# Designing a minibinder for LAF_1235

The target is UPF0122 protein LAF_1235 from Limosilactobacillus fermentum.

Target sequence: MELEKNERINALFAFYQPLLTAKQNDYLQLYYADDYSLGEIATEFSVSRQAVYDNIKRTEKILEGYEQKLHLYAEFEARNQQADRIRDYVLSHYPTDQTLRDLIDGMENLEAK

Starting binder: PSKPTLITLFENEARDFETITRLGKQAYDLIAERAAAGRKGGDLDRLAELAEWTAWQAELADIFKRLVEEVKAS

The predicted pose of the binder on its target:
Amino acid sequence: MELEKNERINALFAFYQPLLTAKQNDYLQLYYADDYSLGEIATEFSVSRQAVYDNIKRTEKILEGYEQKLHLYAEFEARNQQADRIRDYVLSHYPTDQTLRDLIDGMENLEAK
Amino acid sequence: PSKPTLITLFENEARDFETITRLGKQAYDLIAERAAAGRKGGDLDRLAELAEWTAWQAELADIFKRLVEEVKAS
């Protein structure tokens, strides 16, 4: 039984965390953010390792369902892709202007926080 | 999900896009100021792209504000 950490799922979790149940949040937080193993989560919640795995897999599917409907991560990626031209321009023409660099960083990274 | 949960999600998105819109406008003004000081050519193209991008973020903020009102009315 393998459950690989997935950068996409971690991003979806960041966007859709408010829509998950408390248990779903607890398991994903421990697994993705706190770096707990499935076994450690299972011990913490007095459940089987398989039950933890099944819950996380269901939650991943639920996150993909939310993304299919709301597109928050795809819009974030599209927005940043289009902003990259402006960032490249600022870095090449105003490389020492910290105010501009901070503005561009905020434009691209706000939702990732 | 419950109405309060959806409202919170959509309000957070609207607030984020409003903030991004402000950052885009500030970047526009600052680049325009620097360009007036002596640069030519490509600055105008980049300012136009930034303005369009910024307007897109403002439109997203409005979409999420509208979604909040739709949830409240449902």

Every structure and binding outcome here is predicted by computation rather than measured.

## The Leu100 and Leu103 patch and the Glu75 region of the target

The binder's Leu30 rests against target Thr99 and Leu100. Is a design with valine in place of Leu30 a stronger binder?

Result: No, it is predicted to bind about as well, so the starting binder remains the incumbent, the best design so far. Valine keeps Leu100 but loses Thr99, suggesting that leucine's extra reach matters little.

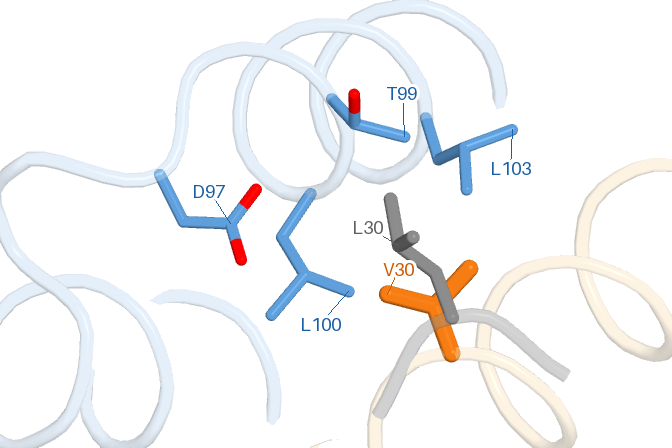
Valine (orange) in place of binder Leu30 (gray), with target Asp97, Thr99, Leu100 and Leu103 (blue). Throughout, dashed lines are the polar contacts of just the one model drawn; a bond that most other predictions lack is treated as absent in the text.

Binder Asp16 lies near the target's similarly charged Glu111, and binder Gln26 touches target Leu103. Would tyrosine in place of Asp16 and phenylalanine in place of Gln26 give a better binder?

Result: No, a far worse one is predicted, and the incumbent stays. The binder cannot be placed reliably on the target, so no contacts explain the loss.

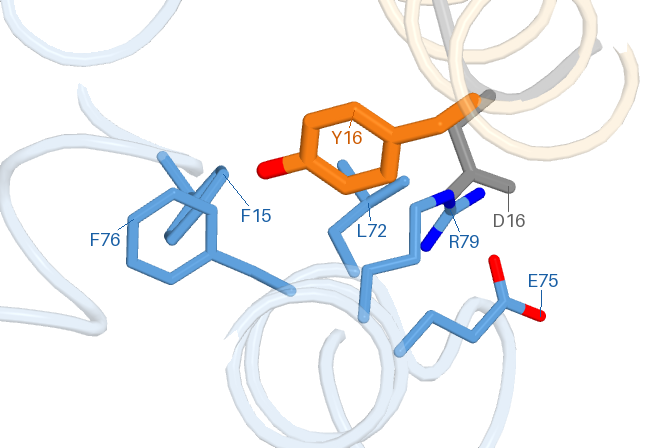
Tyrosine in place of Asp16, with the old binder laid onto the new pose and target Phe15, Leu72, Glu75, Phe76 and Arg79 shown.

On the binder's second helix, Trp56 lies against target Ala78, Arg79 and Gln82. What would you anticipate from arginine in place of Trp56?

Result: A large improvement in predicted binding, making this the incumbent. Arginine trades the ring's packing for a salt bridge with target Glu75. Pairing opposite charges appears to be worth more here than aromatic bulk.

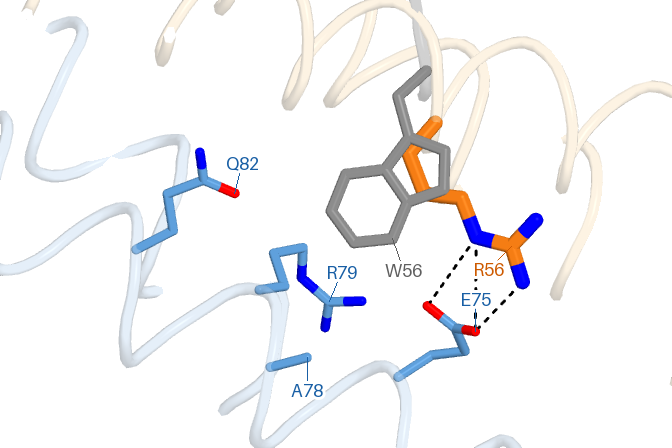
Arginine in place of Trp56, with target Glu75, Ala78, Arg79 and Gln82.

On the binder's first helix, Ile20 touches target Arg79 and Leu110, while Ala27 meets target Leu103. Do valine in place of Ile20 and leucine in place of Ala27 enhance binding?

Result: No, modelled binding is essentially unaltered, and neither is kept. Val20 exchanges target Leu110 for Met107, and Leu27 adds target Leu100 and Ile104. Losses elsewhere, including binder Trp53's hydrogen bond, may offset the added packing.

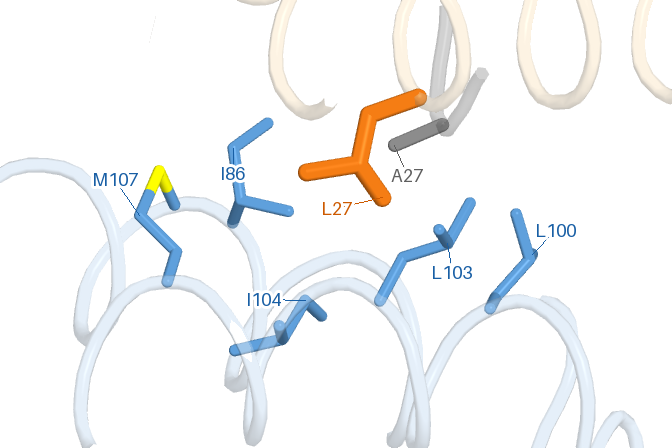
Leucine in place of Ala27, with target Ile86, Leu100, Leu103, Ile104 and Met107.

Binder Arg56 forms a salt bridge with target Glu75. Does lysine in place of Arg56 make a tighter or a looser binder than the incumbent?

Result: Looser, by prediction, so arginine stays. Lysine only grazes Glu75. Positive charge alone seems insufficient, and arginine's longer reach and broad, hydrogen-bonding tip probably matter.

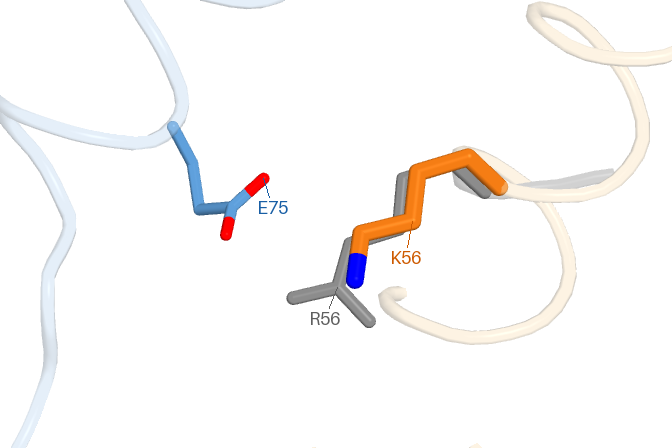
Lysine in place of Arg56, with target Glu75.

## The target's Arg79 to Tyr89 stretch and its Leu19 patch

Binder Arg46 touches target Ile86 and Tyr89, close to the positive Arg85. Binder Trp53 contacts target Arg79, Gln82 and Met107 and hydrogen-bonds to the Arg79 backbone. Is a design with tyrosine in place of Arg46 and serine in place of Trp53 a stronger binder?

Result: No, it is predicted to be weaker and is set aside. The binder shifts, with Tyr46 against target Arg85 and Tyr89, and Ser53 retaining only target Gln82. Losing the large tryptophan ring is a plausible cause, though the two mutations are not separated.

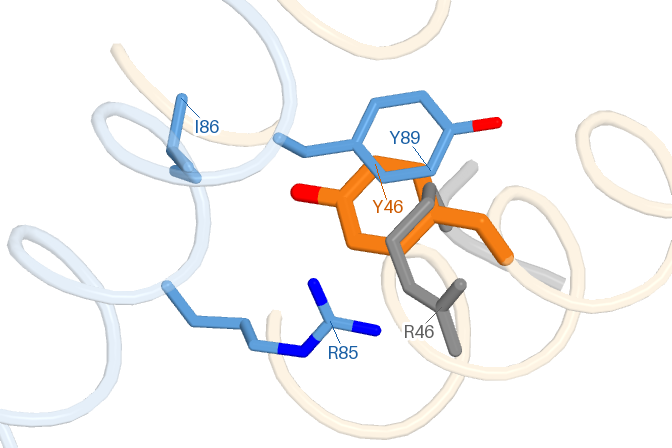
Tyrosine in place of Arg46, with target Arg85, Ile86 and Tyr89.

Binder Leu9 touches target Leu19, whereas binder Glu52 has no consistent partner on the target. Would phenylalanine in place of Leu9 and serine in place of Glu52 give a better binder?

Result: Yes, a better one is predicted, and it becomes the incumbent. Phe9 spans target Tyr16, Pro18, Leu19 and Leu72, while Ser52 still makes no lasting contact. The ring's coverage of this hydrophobic patch is a likely reason, although serine may contribute.

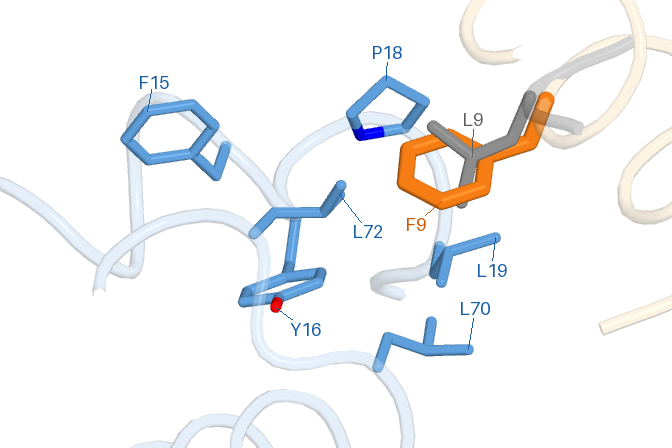
Phenylalanine in place of Leu9, with target Tyr16, Pro18, Leu19 and Leu72.

Binder Asp43 meets target Tyr89 through packing and a backbone hydrogen bond. What would you anticipate from asparagine in place of Asp43?

Result: Essentially no change in computed binding, so aspartate stays. Asparagine also touches and hydrogen-bonds to Tyr89, suggesting that the negative charge is dispensable.

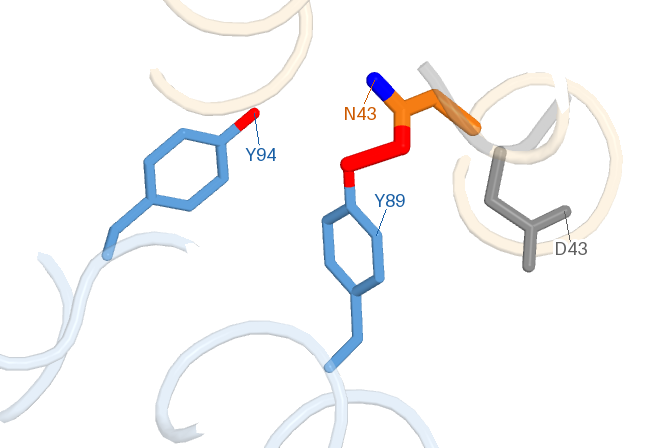
Asparagine in place of Asp43, with target Tyr89 and Tyr94.

Pro1, in the binder's opening loop, touches target Leu19, and binder Phe64 touches target Leu72. Do isoleucine in place of Pro1 and tryptophan in place of Phe64 enhance binding?

Result: No, they greatly reduce predicted binding, and the incumbent holds. Both positions keep their partners, with Ile1 adding target Tyr66 and Trp64 adding target Leu70. These contacts do not explain the decline.

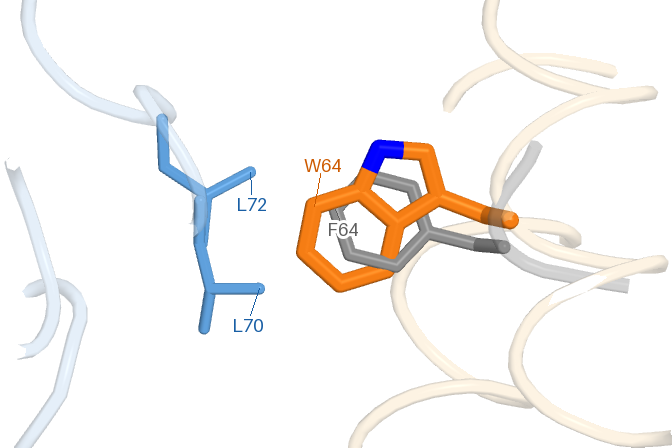
Tryptophan in place of Phe64, with target Leu70 and Leu72.

Binder Leu50 sits against target Ile86. Does valine in place of Leu50 make the binder tighter or looser?

Result: Neither; expected affinity roughly matches the incumbent's, and leucine stays. Valine still reaches Ile86, so a smaller hydrophobic side chain apparently suffices.

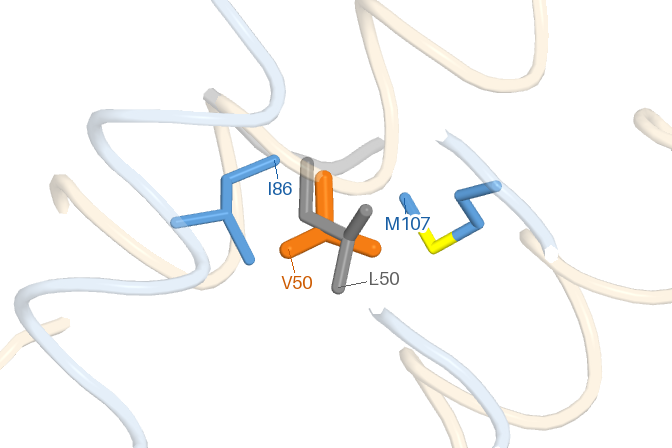
Valine in place of Leu50, with target Ile86 and Met107.

## The middle of the interface and its hydrophobic flanks

Binder Ile20 contacts target Arg79 and Leu110, and binder Leu60 lies against target Glu75. Is a design with leucine in place of Ile20 and arginine in place of Leu60 a stronger binder?

Result: No, it is predicted to bind about as well, and neither mutation is kept. Leu20 adds target Met107. Arg60 hydrogen-bonds to the backbone of target Leu70 and touches Glu75 without forming a salt bridge. Packing lost at binder Leu50 and Trp53 may cancel these gains.

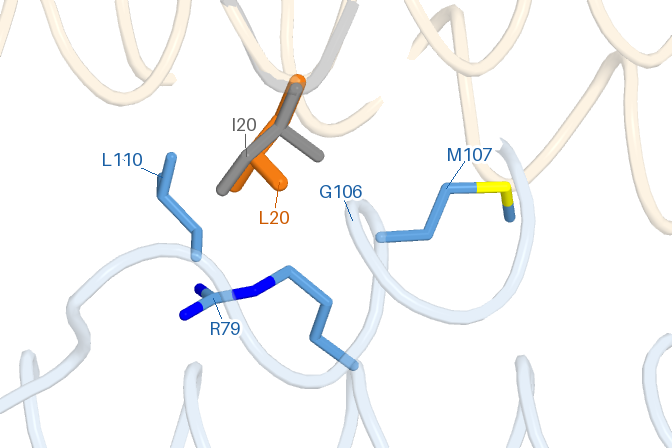
Leucine in place of Ile20, with target Arg79, Gly106, Met107 and Leu110.

Binder Phe9 covers target Tyr16, Pro18, Leu19 and Leu72, while binder Leu67 just brushes target Leu70. Would isoleucine in place of Phe9 and methionine in place of Leu67 give a better binder?

Result: No, the prediction is far worse, and the incumbent stands. Met67 settles against target Leu70, but Ile9 retains only target Pro18 and Leu19, and binder Phe10 and Glu13 also lose contacts. This fits a need for the ring at position 9, without ruling out harm from methionine.

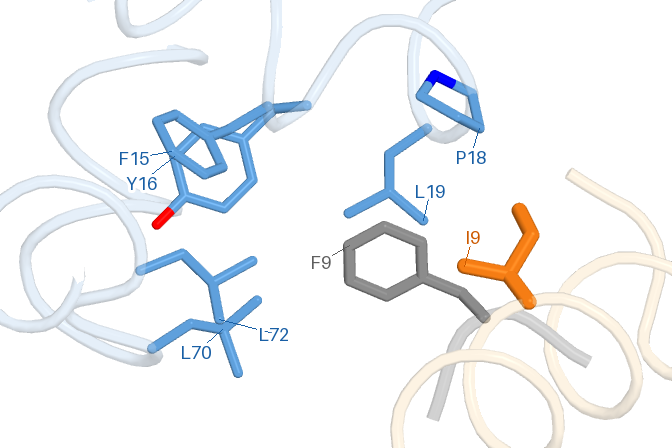
Isoleucine in place of Phe9, with target Tyr16, Pro18, Leu19 and Leu72.

Binder Ile31 touches target Val90 and Leu100. Binder Arg46 rests on target Ile86 and Tyr89, near Arg85. What would you anticipate from leucine in place of Ile31 and valine in place of Arg46?

Result: An improvement in modelled binding, and this design becomes the incumbent. Leu31 trades target Val90 for Tyr94 and keeps Leu100. Val46 preserves the old packing while removing a positive charge beside target Arg85. Less repulsion, a better fit at position 31, or both could be responsible.

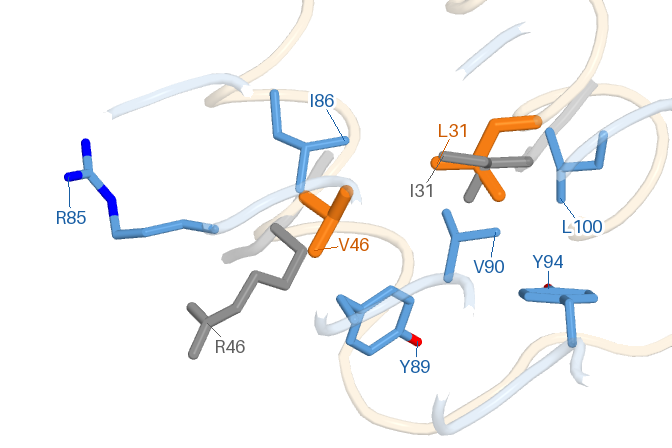
Leucine in place of Ile31 and valine in place of Arg46, with target Arg85, Ile86, Tyr89, Val90, Tyr94 and Leu100.

Binder Pro1 touches target Leu19, part of the patch covered by binder Phe9. Do tryptophan in place of Pro1 and tryptophan in place of Phe9 enhance binding?

Result: No, predicted binding falls sharply, and both are dropped. The binder shifts, leaving Trp9 on target Pro18 alone and Trp1 skimming target Pro18 and Asn25. One or both rings may be too bulky for the original arrangement.

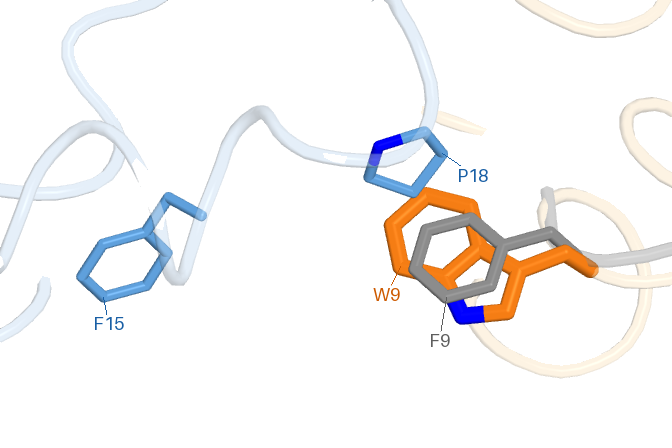
Tryptophan in place of Phe9, with the old binder laid onto the new pose and target Phe15 and Pro18 shown.

## The whole interface

The best design carries Phe9, Leu31, Val46, Ser52 and Arg56, and is predicted to bind far better than the start, with a confidently modelled interface.

Its sequence: PSKPTLITFFENEARDFETITRLGKQAYDLLAERAAAGRKGGDLDVLAELASWTARQAELADIFKRLVEEVKAS

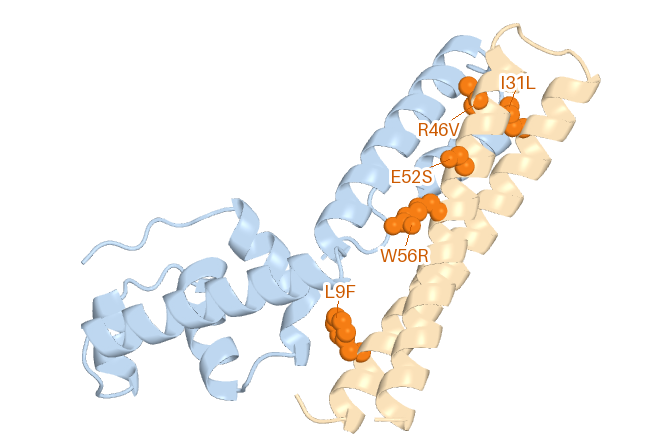
The final complex, with the target pale blue, the binder pale orange and side chains that differ from the start as orange spheres.

The predictions most clearly favor arginine at binder position 56, paired with target Glu75, over either lysine or tryptophan. They also favor phenylalanine at 9 on the target's Leu19 patch, leucine at 31 against target Tyr94 and Leu100, and a small, uncharged valine at 46 near target Arg85, although these preferences all come from paired mutations.

In the modelled complex, binder Trp53 holds the middle against target Arg79, Gln82 and Met107, while binder Arg34 and Glu49 form salt bridges with target Asp97 and Arg85, respectively. Binder positions 20, 30 and 50 supply hydrophobic packing and appear to tolerate modest changes in size or shape.

The predictions disfavor designs that remove Trp53, replace Phe9 with isoleucine or tryptophan, put aromatic rings at both 16 and 26, or replace Pro1 while enlarging the ring at 9 or 64. Matching this target's local charge and shape appears to count for more than adding bulk.